The starting design was a nanobody (VHH) directed at an EthD domain-containing protein from Mycosphaerellales.

Target: MVYQFMVFAPRKAGITHEYFKQRYERHMQMIEGLCKGAEPLSHTRFYPIHDSNTDKPVLLAGEPGENDYSTIVLMEFQDEAAFQRFYQSLLTEEANDKILADEAGFWERKGMKAFAVESCKTWGS

Starting design: QVQLVESGGGLVQAGGSLRLSCAASGSIRYFAKMGWYRQAPGKQRELVAAIYWEFFKIYADSVKGRFTLSRDNAKNTVYLQMNSLKPEDTAVYYCNVRYENKYWGQGTQVTVSS

Modelled complex:
């Protein structure tokens, strides 16, 4: 079965949601170039819709939190070994330096959560 | 503006255990990388163990199964539990953390006698 890994992250303080999204999409172009041969099956960024006046997520339910997420990421891998190879491919000194320096400009680690998950479907292919 | 305080080194007999600690002070929290390197006399510094992105742990092959890395976010501290120590583990151990910049500890001596 596929190995599924999710990340929930707020944006860095002092930037807009749109800037965060633009930076993350550019960041993914860098990742794609660095991880040749170790790519996940998929890497999907879900960006909660934000109110243009307040720059806060539009909640369909619930109350605003202290660490509202600017992204929810789902990654899919053939298996856990593929997950390990992907992250290992990003740990060369040069690659990792570039990745971590770029993340510091938009990614907030306080309040980030990451899970391995199981998925169950009712409808879909 | 980050200061690293390492502790827990010392002299231990082969087969013994030590626990290294590295506490980070200053304004930076939630480092993207925290870990340990070591350097034996006449050898190059090598990675021992690190945690990247809060979740991805790497261990040198020579220490897998014997060393365990952990972090305590409340104390901004990373730990290295070293079990089943061997004379080959004798080295100065350096804490390393990274946010935007890289920061290094002063080193703590670990000596494993036979």
């Amino acid at each position: 079965m596929v190995y599924q890994f999710m990340v929930f992250a707020p944006r860095k303080a002092g930037i807009t949601h749109e800037y965060f999204k633009q930076r993350y999409e550019r960041h993914m172009q860098m990742i794609e170039g660095l991880c040749k041969g170790a790519e996940p099956l998929s890497h999907t960024r879900f960006y909660p819709i934000h109110d243009s006046n307040t720059d806060k997520p539009v909640l369909l339910a619930g109350e605003p939190g202290e660490n509202d997420y600017s992204t929810i990421v789902l990654m899919e891998f053939q298996d856990e070994a593929a997950f390990q190879r992907f992250y290992q491919s990003l740990l060369t000194e040069e690659a990792n330096d570039k990745i971590l320096a770029d993340e510091a400009g938009f990614w907030e680690r306080k309040g980030m959560k990451a899970f391995a998950v199981e998925s169950c479907k009712t409808w879909g292919s | 503006q980050v200061q690293l305080v390492e502790s827990g080194g010392g002299l231990v007999q082969a087969g013994g255990s030590l626990r290294l600690s590295c506490a980070a002070s200053g304004s930076i929290r939630y480092f993207a990388k925290m870990g340990w390197y070591r350097q034996a006399p006449g050898k190059q510094r090598e990675l021992v163990a690190a945690i990247y992105w809060e979740f991805f742990k790497i261990y040198a092959d020579s220490v897998k199964g014997r060393f365990t890395l952990s972090r305590d976010n409340a104390k901004n501290t990373v730990y290295l539990q070293m079990n089943s120590l061997k004379p080959e583990d004798t080295a100065v151990y350096y804490c390393n953390v990274r946010y935007e910049n890289k920061y290094w500890g002063q080193g703590t001596q670990v000596t494993v006698s036979s």

All structures and binding changes described here were computed, not observed. Numbering is sequential along each chain and follows no antibody scheme.

The nanobody laid the aromatic residues of CDR2 (Tyr52, Trp53, Phe55 and Phe56) across a hydrophobic, largely helical target surface that included Phe83, Tyr87, Leu91 and Leu100. CDR1 rested against target Arg109 and Lys110, while Arg98 and Lys102 of CDR3 formed salt bridges with target Asp97. Each candidate was made from, and compared with, the best design so far, called the parent.

## Candidate 1

Our model estimated that Phe31Glu with Phe56Tyr diminished binding. Binder position 31 only grazed target Arg109, before and after. The new Tyr56 hydrogen-bonded to target Gln84 and reached Phe83 but left Gln88, while binder Trp53 lost target Leu90. An added hydrogen bond did not guarantee an improvement, and the parent stayed.

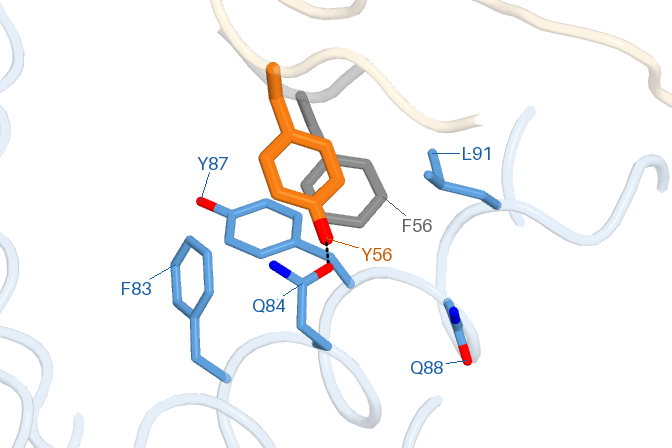
Phe56Tyr is shown with the old side chain gray, the new one orange, and target residues including Phe83, Gln84 and Gln88 blue. The close-ups each come from a single predicted structure, whose polar contacts are dashed; the discussion ignores those that don't recur across predictions.

## Candidate 2

With Trp53His, Glu54Tyr and Lys102Arg applied, predicted binding was greatly reduced. No reliable placement emerged, leaving only the old contacts to interpret. Binder Trp53 had covered target Tyr87, Leu90, Leu91 and Leu100 and hydrogen-bonded to Glu103. The smaller, more polar histidine may have filled that site poorly, although the other changes could have contributed.

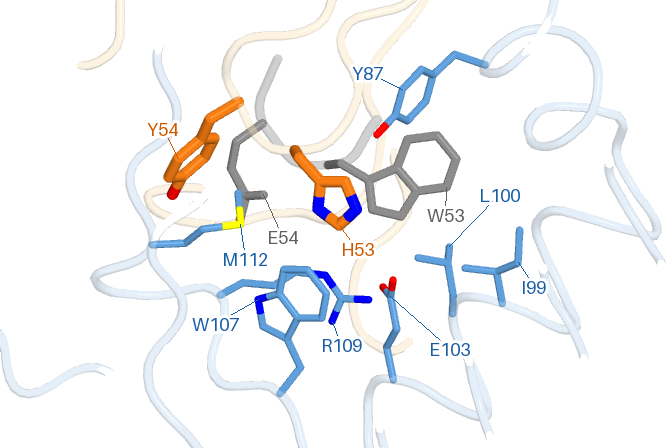
Trp53His and Glu54Tyr are shown near target Tyr87, Leu100, Glu103 and Met112.

## Candidate 3

In this binder, Tyr30Trp, Ala32Glu and Arg98Lys reduced modelled binding. Trp30 still lay against target Arg109 and Lys110, and binder Lys98 kept the salt bridge to target Asp97, so the contacts offered little explanation. One possibility is that Glu32 brought unwelcome bulk and charge against target Leu100.

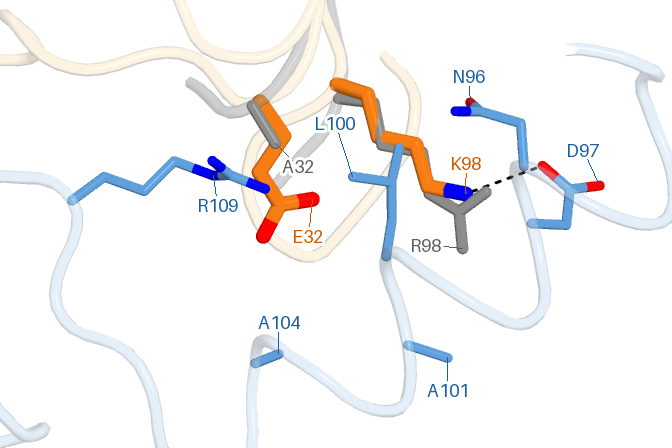
Arg98Lys and Ala32Glu appear with target Asp97, Leu100 and Arg109.

## Candidate 4

Tyr30Asp with Lys57Ile was predicted to favor complex formation. Where binder Tyr30 had simply leaned on target Arg109 and Lys110, aspartate formed a salt bridge with Lys110, despite the like charge of target Glu108 nearby. Binder Arg29 also gained a hydrogen bond to that lysine's backbone. Position 57 made no lasting contact in either form, making charge pairing the more obvious explanation, though neither change was tested alone. Both were carried forward.

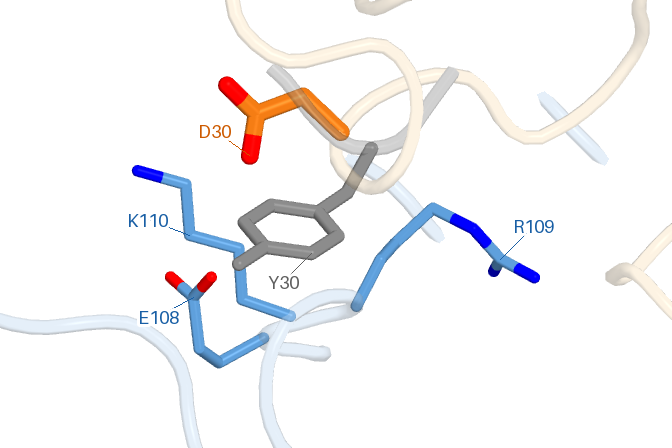
Tyr30Asp is shown beside target Glu108, Arg109 and Lys110.

## Candidate 5

The Tyr52Leu, Glu54Phe and Phe56Thr variant, set against the parent, was a weaker binder by prediction. Binder Phe56 had spanned target Gln84, Tyr87, Gln88 and Leu91, whereas threonine met only Phe83. The nanobody shifted, bringing its framework onto target Leu91 and Glu93 but separating binder Ala32 from target Leu100 and binder Trp53 from target Tyr87. The new Phe54 hardly engaged, so it probably could not make up for the rings removed.

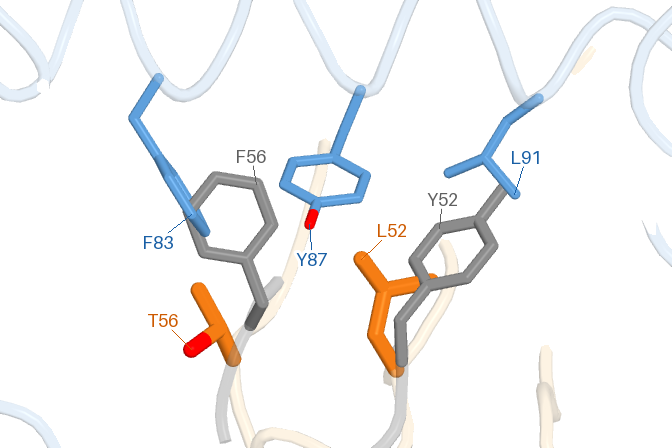
Phe56Thr and Tyr52Leu appear with target Phe83, Tyr87 and Leu91, the old binder superimposed on the new pose.

## Candidate 6

Our model estimated that Phe55Tyr with Phe56Tyr sharply diminished binding. It could not place this candidate with confidence. Binder Phe55 had nestled among target Phe5, Phe83 and Tyr87, where an added hydroxyl might have lacked room or a partner. Tyrosine at position 56 had also featured in candidate 1, so either change could have been responsible.

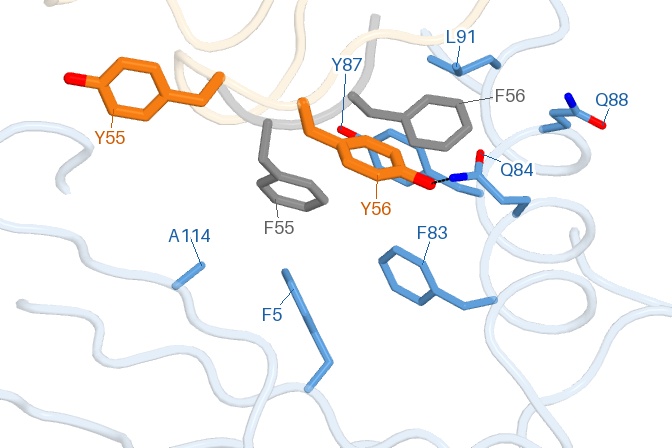
Phe55Tyr and Phe56Tyr are drawn with target Phe5, Phe83, Gln84 and Tyr87.

## Candidate 7

With Ile58Val and Arg98Lys applied, binding was predicted to be enhanced. Binder Lys98 preserved arginine's contacts with target Asp97 and Leu100 and added a hydrogen bond to Asn96, while the shorter Val58 eased away from target Leu91. Elsewhere, binder Glu54 paired with target Arg109, and binder Tyr99 settled onto target Leu100 and Glu103. Both changes were kept. Arg98Lys had also been part of candidate 3, a reminder that a group's outcome does not judge each member.

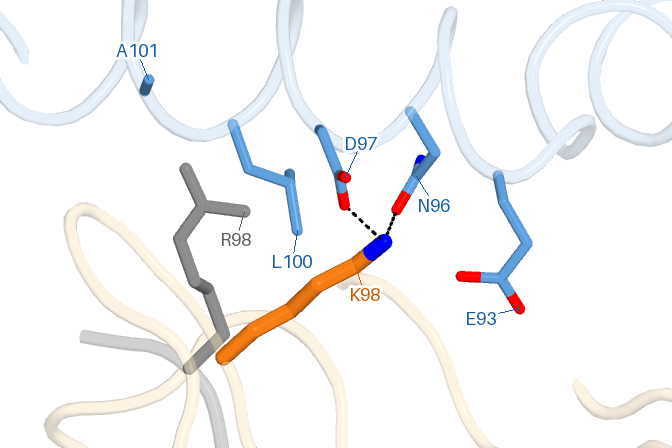
Arg98Lys is shown with target Asn96, Asp97 and Leu100.

## Candidate 8

Tyr52Asn with Phe55Trp was computed to strongly disfavor complex formation. No dependable structure resulted. Asparagine removed the ring that had touched target Leu91 and Asn96, and tryptophan may have been too bulky for the site at target Phe5, Phe83 and Tyr87.

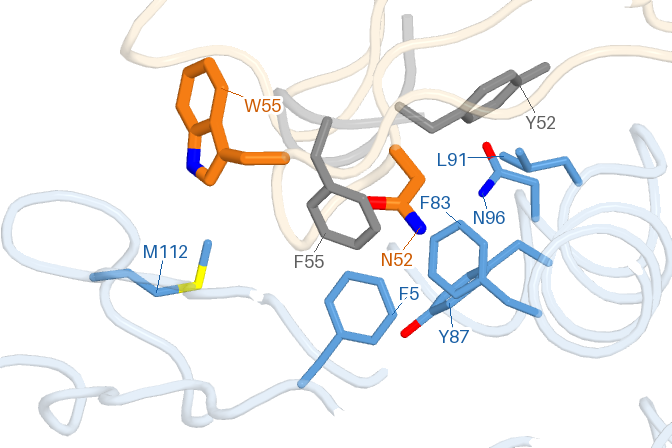
Phe55Trp and Tyr52Asn appear with target Phe5, Phe83, Leu91 and Asn96.

## Candidate 9

In this binder, Ala32Gly, Tyr52Trp and Val58Ala greatly reduced predicted binding. Without alanine's methyl group, position 32 only brushed target Leu100 and Arg109. Binder Trp52 still reached target Leu91 and hydrogen-bonded to Asn96, and position 58 remained marginal. However, binder Glu54 lost its bridge to target Arg109 and binder Tyr99 left target Leu100, suggesting that the fit had loosened beyond the changed sites.

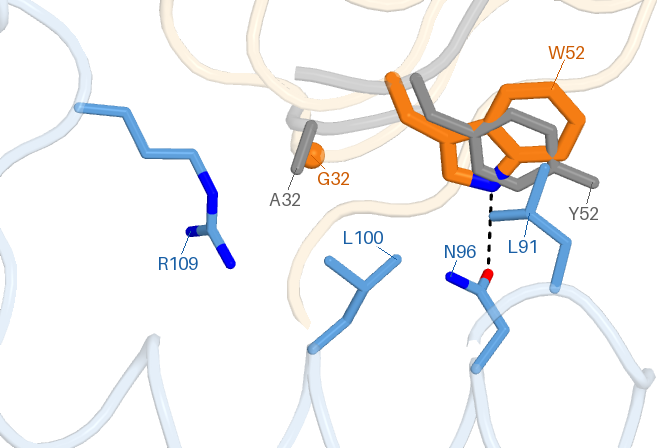
Tyr52Trp and Ala32Gly are drawn with target Leu91, Asn96, Leu100 and Arg109.

## Candidate 10

The Tyr52Phe and Tyr99Phe variant was modelled as a much weaker binder than the parent. Each change removed only a hydroxyl, and Phe52 kept the same neighbors. Binder Tyr99, however, had hydrogen-bonded to the backbone of target Trp107 while lying against Leu100, Glu103, Ala104 and Arg109, and phenylalanine held none of these steadily. That hydroxyl may have anchored the ring. Binder Lys98 also lost its hydrogen bond to target Asn96, which adjoined position 52, so both changes remained suspect.

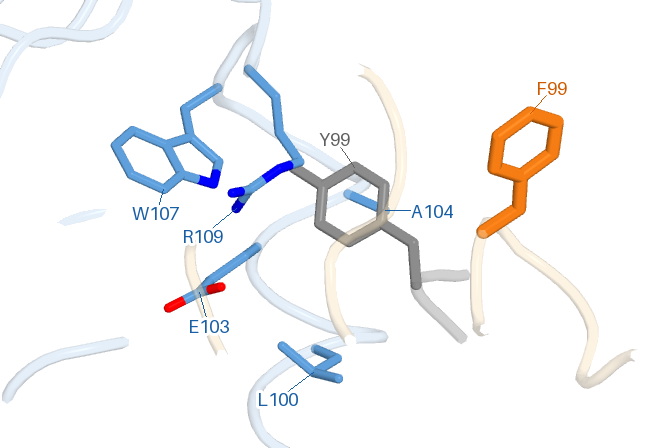
Tyr99Phe is shown with target Leu100, Glu103, Trp107 and Arg109.

## Candidate 11

Our model estimated that Lys98Ile with Glu100Ala diminished binding. Isoleucine still touched target Leu100 but could not reproduce lysine's polar bonds to target Asn96 and Asp97. Binder Ala100 gave up glutamate's contact with target Ala104, and the salt bridges from binder Asp30 and Glu54 disappeared too. Poorer charge pairing was a plausible cause.

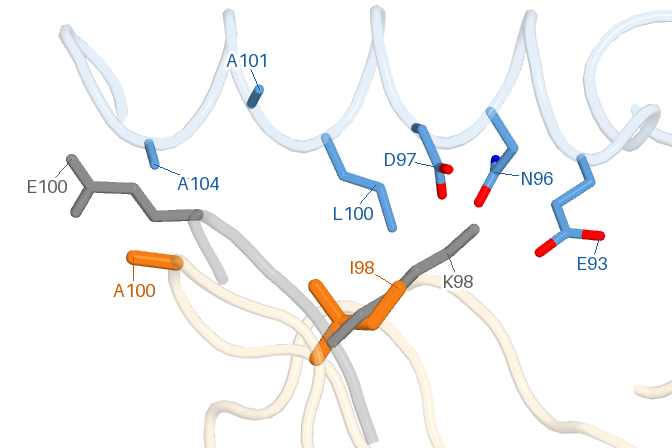
Lys98Ile and Glu100Ala appear with target Asn96, Asp97, Leu100 and Ala104.

## Candidate 12

With Trp53Tyr and Tyr99Ser applied, computed binding fell steeply. Binder Tyr53 kept the hydrogen bond to target Glu103 but traded Tyr87, Leu90 and Leu91 for Trp107 and Arg109. Binder Ser99 only skimmed the surface that tyrosine had covered, and binder Phe55 lost target Phe83. A new salt bridge from binder Lys33 to target Glu93 apparently did not compensate.

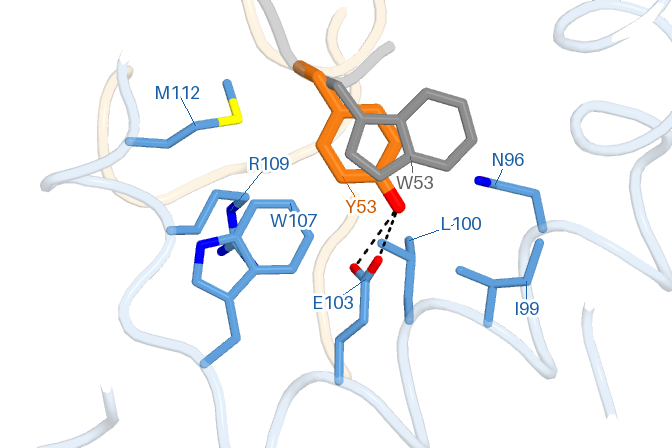
Trp53Tyr is drawn with target Leu100, Glu103, Trp107 and Arg109.

## Candidate 13

In this binder, Lys33Leu, Trp53Tyr and Phe56Ile boosted predicted binding. Tyr53 made the same contacts as in candidate 12, this time with binder Tyr99 retained. Binder Ile56 fitted against target Phe83 and Tyr87, while position 33 stayed peripheral.

The nanobody also shifted. Its framework Tyr37 hydrogen-bonded to the backbone of target Leu91, and its Arg45 paired with target Glu93. Binder Asp30 exchanged its salt bridge for a backbone hydrogen bond to target Arg109, and binder Phe55 left target Phe83 and Tyr87. Similar framework contacts had not rescued candidate 5, so the gain probably depended on the combined fit. All three changes were carried forward.

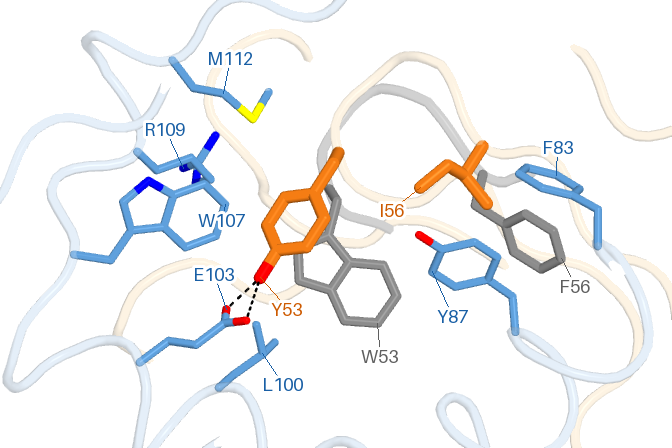
Trp53Tyr and Phe56Ile are shown with target Phe83, Tyr87, Glu103 and Trp107.

## Candidate 14

Ala32Ser with Ile56Val was predicted to leave complex formation essentially unaffected. Valine, branched and hydrophobic like isoleucine, kept target Phe83 and Tyr87, while serine kept target Leu100. Target Arg109 lost contacts with binder positions 30, 32 and 99 but gained binder Glu54. These conservative changes seemed tolerated but were not adopted.

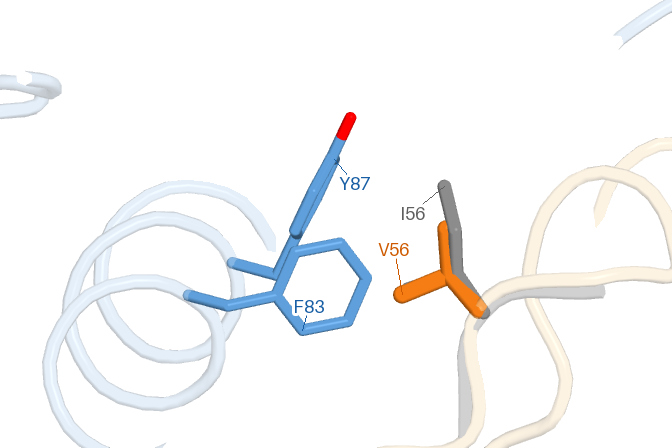
Ile56Val appears beside target Phe83 and Tyr87.

## Candidate 15

The Tyr53Asn, Phe55Met and Tyr99Ile variant, set against the parent, was expected to bind more weakly. Binder Asn53 lost the hydrogen bond to target Glu103 and scarcely reached Trp107 and Arg109, while binder Ile99 found no stable partner. Binder Met55 kept target Ala114 and exchanged Phe5 for Tyr87. Removing three rings probably left this surface less well covered.

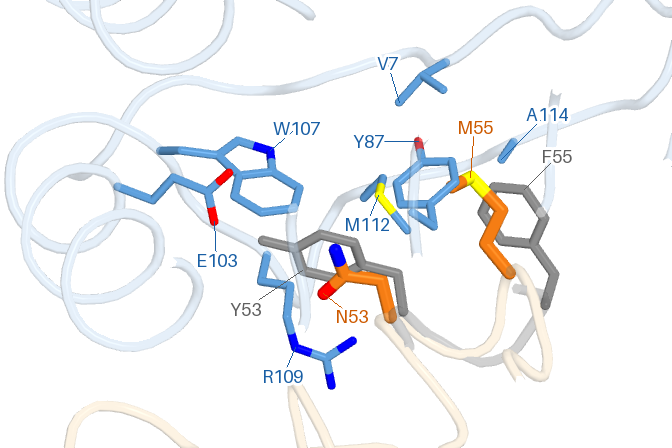
Tyr53Asn and Phe55Met are drawn with target Tyr87, Glu103, Trp107 and Ala114.

## Candidate 16

Our model estimated that Phe31Asp, Tyr52Met and Tyr59Ser diminished binding. Binder Asp31 gained a salt bridge to target Arg109, and binder Ser59 kept its backbone hydrogen bonds to target Gln84 and Gln88. But where binder Tyr52 had touched target Tyr87, Leu91 and Leu100 and hydrogen-bonded to Asn96, methionine retained only Leu91. Binder Ala32 lost its contacts as well. These central losses seemingly outweighed the added charge pairing at the edge.

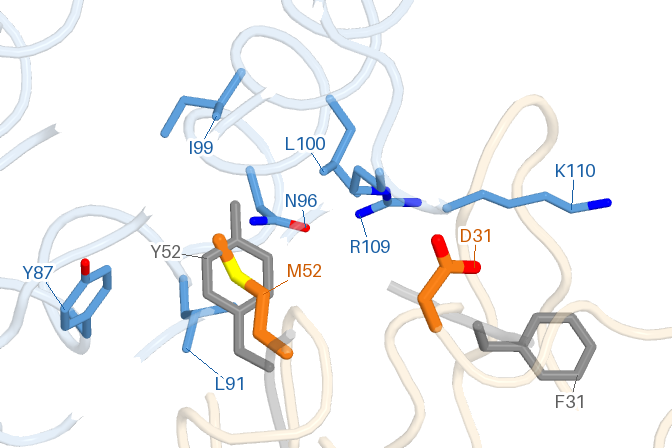
Tyr52Met and Phe31Asp are shown with target Tyr87, Leu91, Asn96 and Arg109.

## The resulting design

Candidate 13 was the best overall, with predicted binding far better than the starting design's. It carried Tyr30Asp, Lys33Leu, Trp53Tyr, Phe56Ile, Lys57Ile, Ile58Val and Arg98Lys, and its interface was modelled with confidence.

Final design: QVQLVESGGGLVQAGGSLRLSCAASGSIRDFALMGWYRQAPGKQRELVAAIYYEFIIVYADSVKGRFTLSRDNAKNTVYLQMNSLKPEDTAVYYCNVKYENKYWGQGTQVTVSS

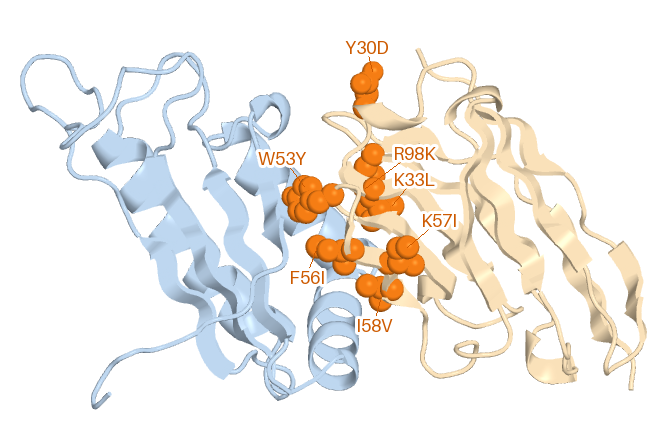
The whole final complex is shown with the target pale blue, the binder pale orange, and side chains that differ from the start as orange spheres.

## What the predictions favored

The predictions favored an aromatic center that could also form hydrogen bonds. Binder Tyr52 covered target Tyr87, Leu91 and Leu100 while bonding to Asn96, and binder Tyr53 lay against target Trp107 while bonding to Glu103. Around these, the preferred binder residues were phenylalanine at 55, tyrosine at 99, a small residue at 32 and, in the final pose, isoleucine or valine at 56.

At the rim, they favored complementary polar groups: binder Lys98 and Lys102 toward target Asp97, framework Arg45 and Lys64 toward target Glu93 and Glu80, and binder Asp30 near target Arg109 and Lys110. Binder positions 57 and 59 held target Gln84 through their backbones.

Changes to avoid included replacing binder Tyr52, Phe55 or Tyr99, shrinking position 53 to histidine or asparagine, putting a hydroxyl at 56, and removing the positive charge at 98. Each appeared only in candidates predicted to bind worse, though always alongside other changes, so its individual cost remained an inference.